How does a small protein grip a patch that is greasy in the middle and polar at its edges? The SirA-like family protein of Photobacterium leiognathi poses this problem: its site combines a proline and several leucines on a helix with arginines and a neighbouring loop, so a binder must cover nonpolar surface while accommodating charges and hydrogen-bonding groups.

Target sequence: MEILSLDLTTQRCPLALLLAKRACAKLLSEQQLELRISDSGARSDIPRYLLNHGYIIDTVVNDNTQLVMLVKKGHASTC

Starting design, a 75-residue minibinder: QYHRDGYTVRFDGESRAVVELSRTMRFEAVLNKDGTWSFIQSTKYEVRLFGAEPFAREEIADVLIDLAEIVRALQ

Predicted structure:
Amino acid sequence: MEILSLDLTTQRCPLALLLAKRACAKLLSEQQLELRISDSGARSDIPRYLLNHGYIIDTVVNDNTQLVMLVKKGHASTC
Amino acid sequence: QYHRDGYTVRFDGESRAVVELSRTMRFEAVLNKDGTWSFIQSTKYEVRLFGAEPFAREEIADVLIDLAEIVRALQ
Repeated sequence: MEILSLDLTTQRCPLALLLAKRACAKLLSEQQLELRISDSGARSDIPRYLLNHGYIIDTVVNDNTQLVMLVKKGHASTC
Repeated sequence: QYHRDGYTVRFDGESRAVVELSRTMRFEAVLNKDGTWSFIQSTKYEVRLFGAEPFAREEIADVLIDLAEIVRALQ
């Protein structure tokens, strides 16, 4: 299991979401991405985008200053 | 000019590119002296500057279109 990381704590949407999208699209099935987000808009928009596109999210930290998530690809055949 | 997914990106010299999303909204990319690109979103109500990123010049048109698509999806 490989865990990659992306720190978006200095970024705001829409650029923050673009960077998250690019990083998640590169994920292989055996990898996870640790994603760190601070901007309130990004904290709302990024999880919504990823869930709508079939990614699996595990929230590690959710406090007043940061959202930290582990993201992995979903299975295309799961129902 | 660069065309993708119904968007057209226009370059103004080597340091500026623009995509029009609608009559009232556009994104611009402006090359900074440090080699990074700043992104500007303009609407009829406000102009927003985003942070700088070290994108390669040849990818800027795709970045602008991706930003346009993201904003449309967030609406």

All structures and binding changes here are computed rather than measured, reflecting how a prediction rates each variant's interface.

At the start, the binder's helix lies against target P14, L15, L17 and L18, while one of its strands runs beside the target loop from T10 to C13. Each trial modifies the running best and is compared with it.

Trial 1. What does V63F, in the binder's helix, do to predicted binding?

Result: It comes out behind in the prediction. Binder V63 only grazes target L18 and R22, and with phenylalanine there is no reliable placement for the binder. The ring may be too bulky for this spot. The starting design remains the running best.

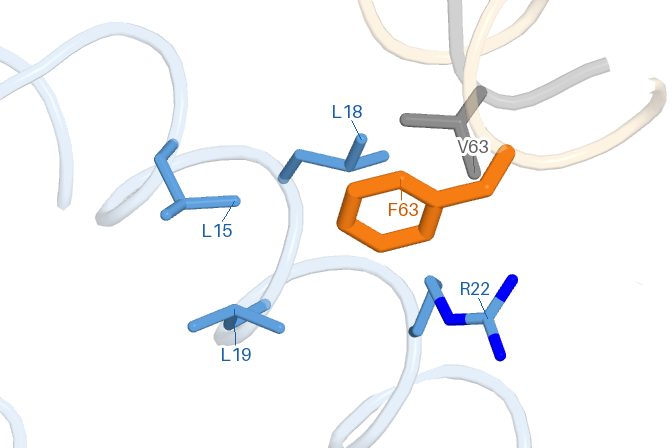
V63F beside target L15, L18, L19 and R22, with the old side chain gray, the new one orange and target residues blue. Here and below, any dashes link polar atoms that lie close in one sampled model; the description keeps to bonds found in a majority of the models.

Trial 2. How does D66V, also in the helix, fare?

Result: The prediction puts it behind. Binder D66 rests against target L18, whereas the valine variant has no dependable pose. Valine might seem a natural partner for leucine, but it is a poor helix former and removes a polar group near target R22, and either could matter. D66 stays.

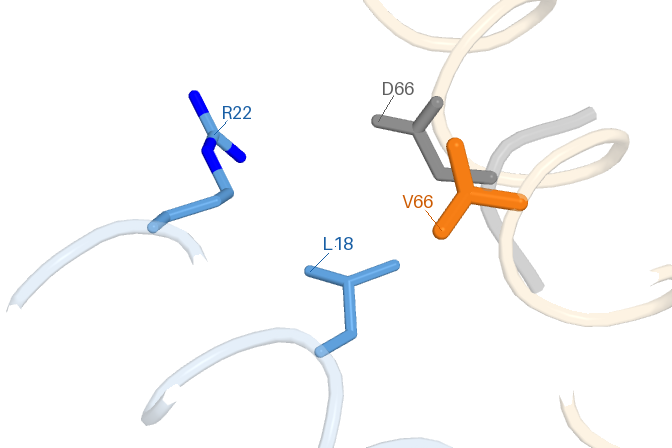
D66V with target L18 and R22.

Trial 3. What follows from the helix replacement I70W?

Result: The variant comes out far behind in the prediction and is dropped. Binder I70 nestles among target P14, L17 and L18. With tryptophan the binding arrangement becomes uncertain, suggesting that this nonpolar surface has little room for a large, rigid ring.

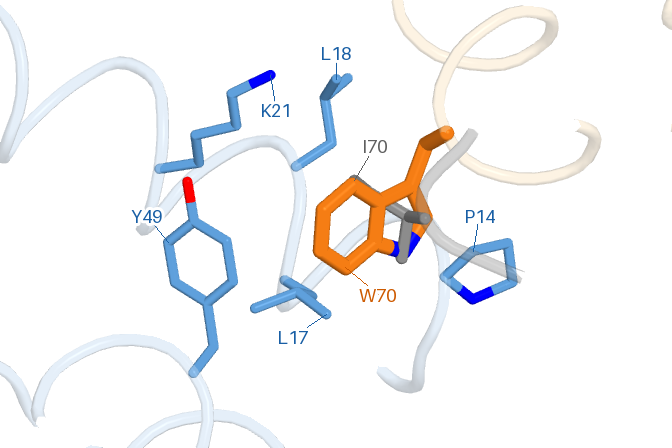
I70W with target P14, L17, L18, K21 and Y49.

Trial 4. Does E59D, which shortens an acidic side chain in the helix, change the ranking?

Result: It comes out about level in the prediction, so E59 stays. Binder E59 forms a salt bridge with target R22, while aspartate makes no lasting contact with the target. That salt bridge apparently contributes little.

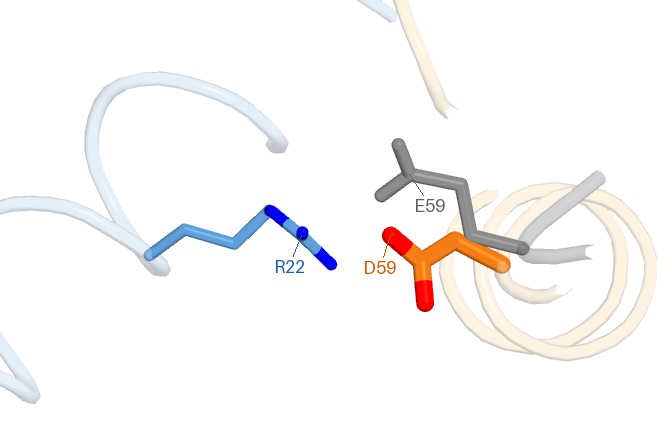
E59D with target R22.

Trial 5. Where does V63T, in the helix, leave the design?

Result: Far ahead in the prediction. Where binder V63 merely brushes target L18 and R22, threonine hydrogen-bonds to R22, and the salt bridge from binder E59 disappears. Threonine has nearly the shape of valine, so it probably supplies a polar partner without crowding. The T63 variant becomes the running best.

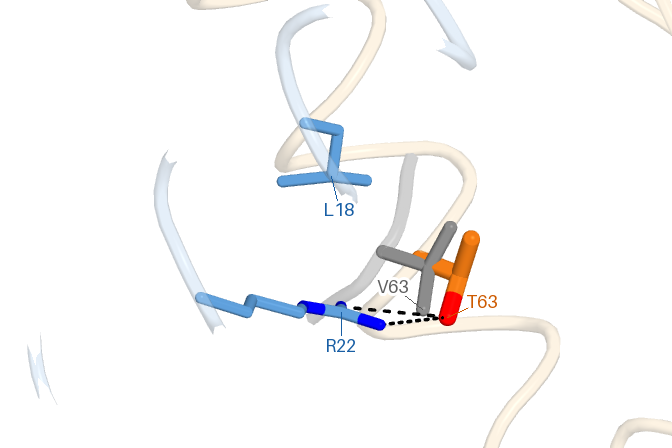
V63T with target L18 and R22.

Trial 6. What happens when the strand takes R48Y and F50T together?

Result: The pair falls far behind in the prediction and is discarded. Binder R48 hydrogen-bonds to the backbone of target C13, despite lying near the like charge of target R12; tyrosine instead leans on R12. Binder F50 covers target P14 and L15 and shares a backbone hydrogen bond with R12, but threonine keeps only the L15 contact.

The binder also shifts. Its D66 gains a salt bridge to target K21, while its E53 loses target Q11 and L19 and its L67 loses target L15. Neither replacement can be blamed alone.

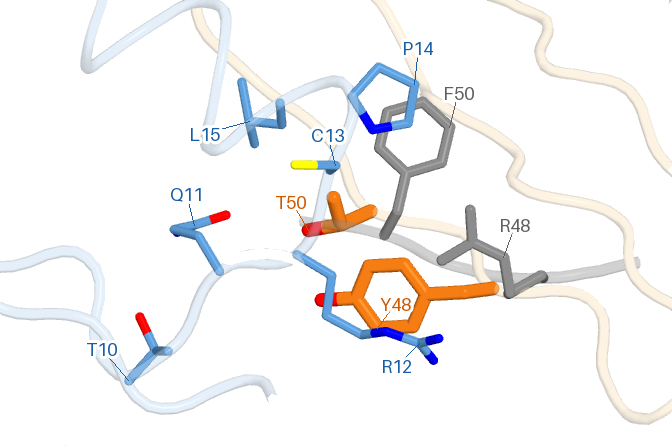
R48Y and F50T with target T10, Q11, R12, C13, P14 and L15.

Trial 7. How do E53V in the strand and D66N in the helix perform together?

Result: They come out ahead in the prediction. Binder V53 gives up glutamate's hydrogen bond to target Q11 but still meets L19. Binder N66 stays against target L18 and hydrogen-bonds to R22, replacing the salt bridge that D66 makes in the running best. Binder F39 gains contact with target L15, while binder F55 and L74 lose target L15 and L17, respectively.

Removing charges beside leucines may make them easier to bury, though the two effects cannot be separated. Both replacements are carried forward.

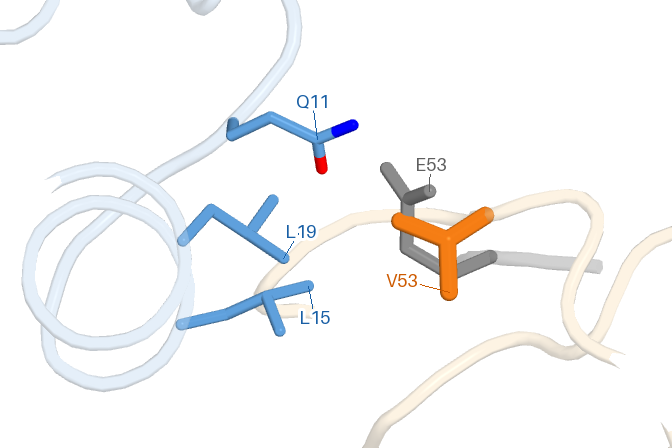
E53V with target Q11, L15 and L19.

Trial 8. What is the effect of R48M in the strand with I70Y in the helix?

Result: The prediction places this variant far behind, and neither replacement is kept. Binder R48 has only a glancing contact with target C13 here, and methionine has no persistent one. Binder I70 touches target P14 and L18, whereas tyrosine touches P14 and L17, and binder V71 comes away from P14. Alongside I70W, this suggests that large aromatics fit poorly at 70, although R48M may contribute.

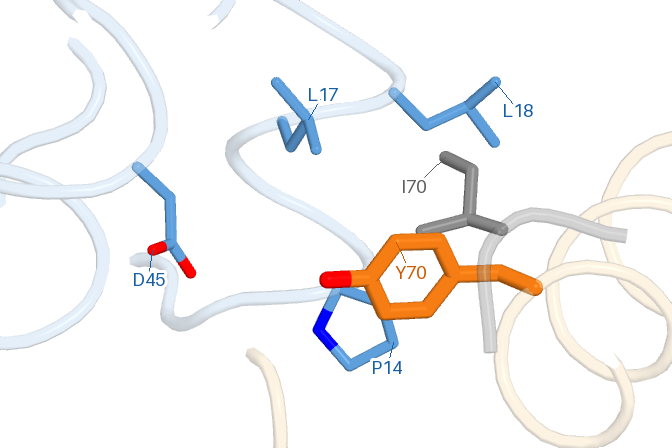
I70Y with target P14, L17, L18 and D45.

Trial 9. How does the design respond to F55L in a loop and L67A in the helix?

Result: It lands far behind in the prediction. In the running best, which is retained, binder F55 lies against target L19 and binder L67 spans target P14, L15 and L18. The variant cannot be placed with confidence. Alanine plausibly leaves a hollow at the centre of the interface, but its effect is not isolated.

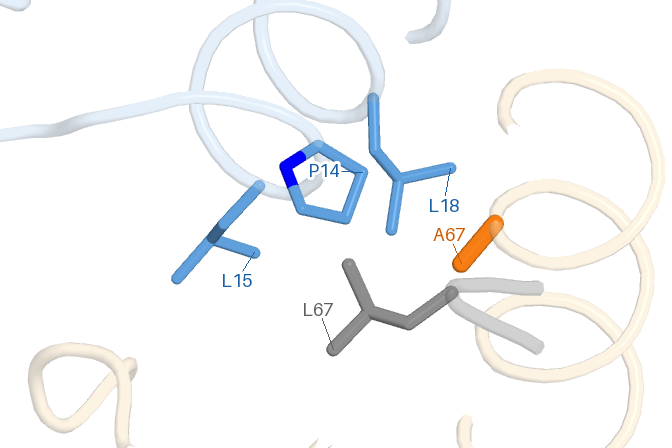
L67A with target P14, L15 and L18.

Trial 10. What does L49W do in the strand?

Result: The prediction is essentially unchanged, and L49 stays. Binder L49 hydrogen-bonds to target R12 through its backbone, while tryptophan only skims T10 and R12. The contacts do not explain why losing that bond costs so little.

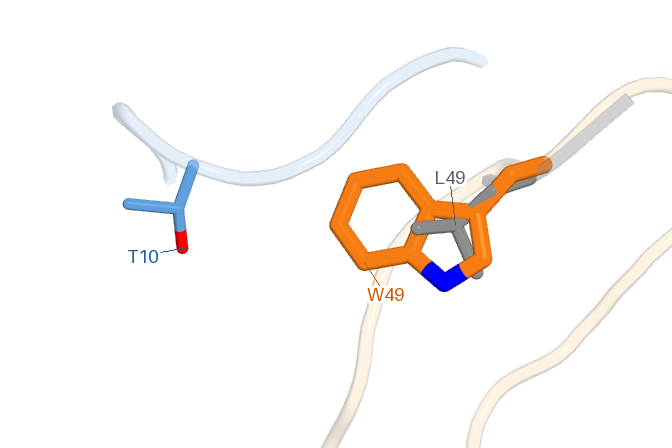
L49W with target T10.

Trial 11. Where do F55D in the loop and T63E in the helix rank?

Result: Together they come out far behind in the prediction and are set aside. Binder F55 contacts target L19 and binder T63 hydrogen-bonds to target R22; with both made acidic, no trustworthy pose emerges. Glutamate could in principle pair with arginine, but its length, or the cost of placing either charge beside leucines, may outweigh that attraction.

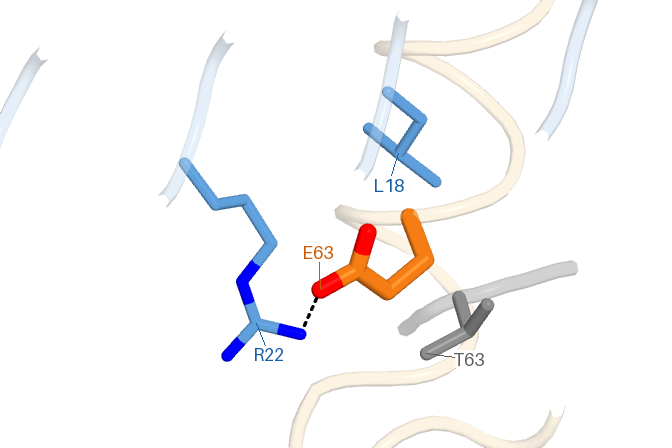
T63E with target L18 and R22.

Trial 12. What comes of pairing G51S in the strand with L67V in the helix?

Result: This pair finishes far behind in the prediction, leaving the running best unchanged. Binder G51 sits just within reach of target T10, Q11 and L15, and binder L67 covers target P14, L15 and L18. The variant's placement is unresolved. Serine might crowd the target loop, valine might fall short of leucine's reach, or both.

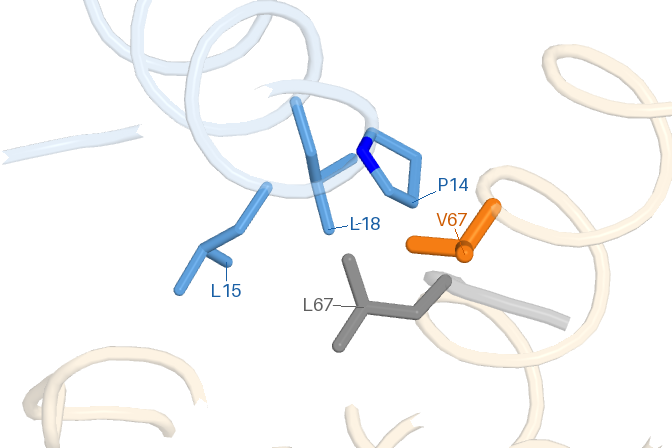
L67V with target P14, L15 and L18.

Trial 13. How does F50A in the strand fare with F55D in the loop?

Result: The combination comes out far behind in the prediction and is not kept. Binder A50 loses the backbone bond to target R12 and the packing against P14, and scarcely reaches L15. Binder D55 trades contact with target L19 for a salt bridge to R22.

As the pose moves, binder L74 meets target C13, but binder F39, A52 and N66 lose their links to target L15, Q11 and R22, respectively. The new salt bridge evidently cannot offset the lost packing and hydrogen bonds.

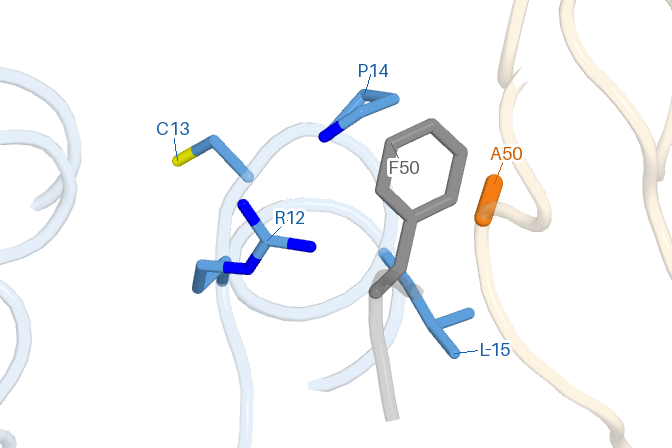
F50A with target R12, C13, P14 and L15.

Trial 14. What do L49V in the strand and N66Q in the helix change?

Result: They put the design behind in the prediction, so L49 and N66 remain. Both positions keep their contacts, 49 with target R12 and 66 with target L18 and R22. Elsewhere, binder R48 gains a hydrogen bond to the target C13 backbone, and binder F50 rests on target R12 but loses its backbone bond there. Binder F39 and A52 lose target L15 and Q11. Even conservative replacements seem able to unsettle their neighbours.

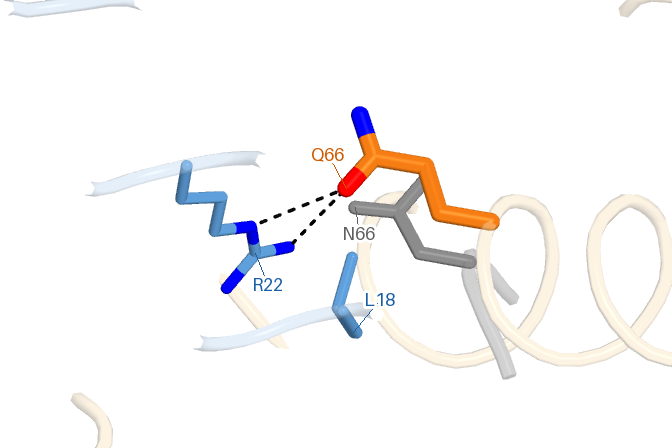
N66Q with target L18 and R22.

Trial 15. What happens with F55Q in the loop and N66R in the helix?

Result: The variant trails far behind in the prediction and is dropped. Binder F55 meets target L19 and binder N66 meets target L18 and R22, but the new side chains give no credible pose. Repulsion from R22 and lost nonpolar cover for L19 are both possible causes.

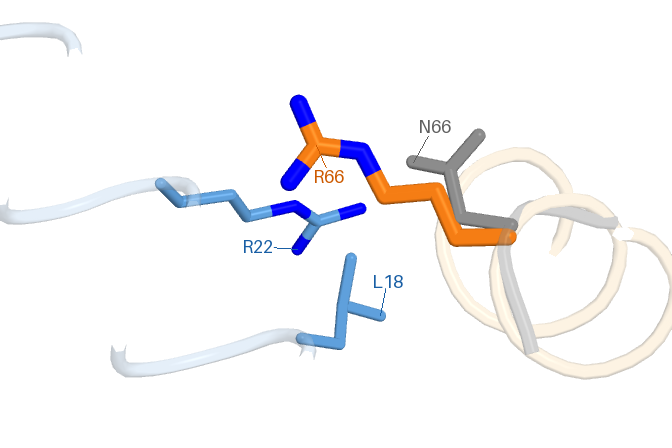
N66R with target L18 and R22, the variant laid onto the earlier design's pose.

Trial 16. How does the strand replacement F50L compare?

Result: It comes out ahead in the prediction and becomes the running best. Like phenylalanine, binder L50 covers target P14 and L15 and keeps the backbone bond to R12. Binder R48 also regains its hydrogen bond to the target C13 backbone. Leucine may let the strand settle better while retaining nonpolar bulk that alanine and threonine lack.

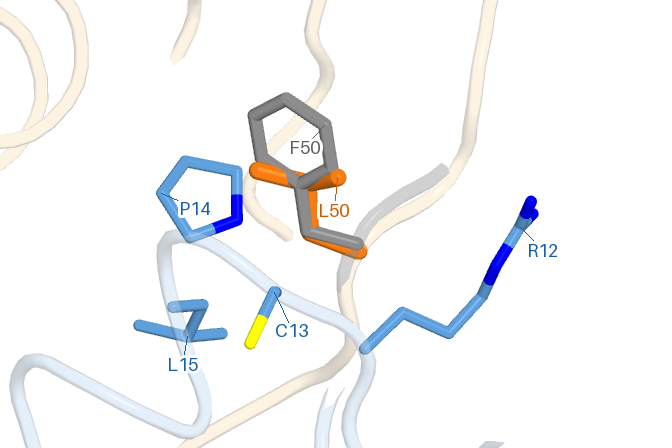
F50L with target R12, C13, P14 and L15.

Trial 17. What does A52Q, further along the strand, do?

Result: It comes out roughly even in the prediction, and A52 stays. Either residue hydrogen-bonds to target Q11 through its backbone, which probably explains why the side chain matters little.

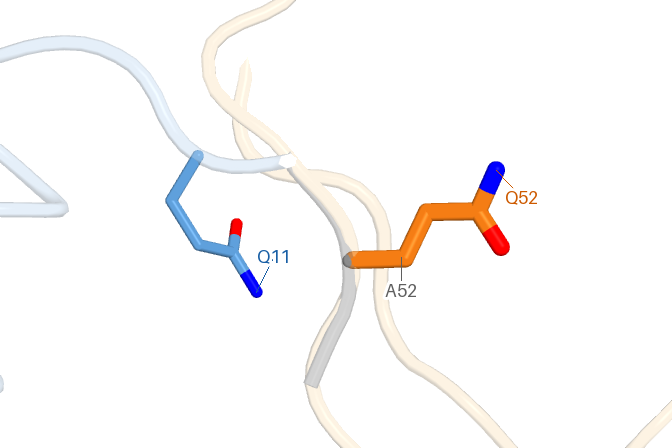
A52Q with target Q11.

The overall best is the design from trial 16, carrying F50L, E53V, V63T and D66N. It comes out far ahead of the start in the prediction, with a confidently modelled interface.

Final sequence: QYHRDGYTVRFDGESRAVVELSRTMRFEAVLNKDGTWSFIQSTKYEVRLLGAVPFAREEIADTLINLAEIVRALQ

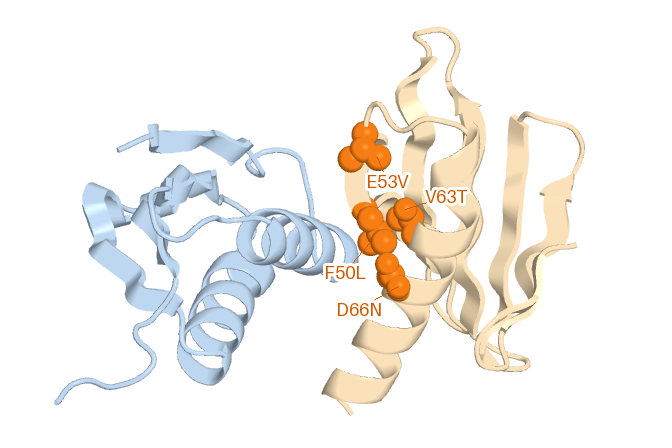
The whole final complex, with the target pale blue, the binder pale orange and side chains that differ from the start as orange spheres.

Against this target, the predictions favor medium-sized aliphatic side chains over target P14, L15, L17 and L18. Binder L50, L67 and I70 form this core, supported by F27, F39 and V71, while binder V53 and F55 cover target L19. At the edges, they favor compact, neutral hydrogen-bonding partners for target R22: threonine at binder 63 most clearly, and asparagine at 66 in combination with V53. They also favor a strand whose backbone bonds to target Q11 and R12, with binder R48 reaching the target C13 backbone.

The predictions disfavor large aromatics at binder 63 and 70, and valine at 66. Very small residues at 50, shorter ones at 67, long polar ones at 63 or 66, and loss of F55 also look best avoided, though that evidence comes only from paired replacements. Close nonpolar fit and well-placed hydrogen bonds appear to count for more here than added salt bridges.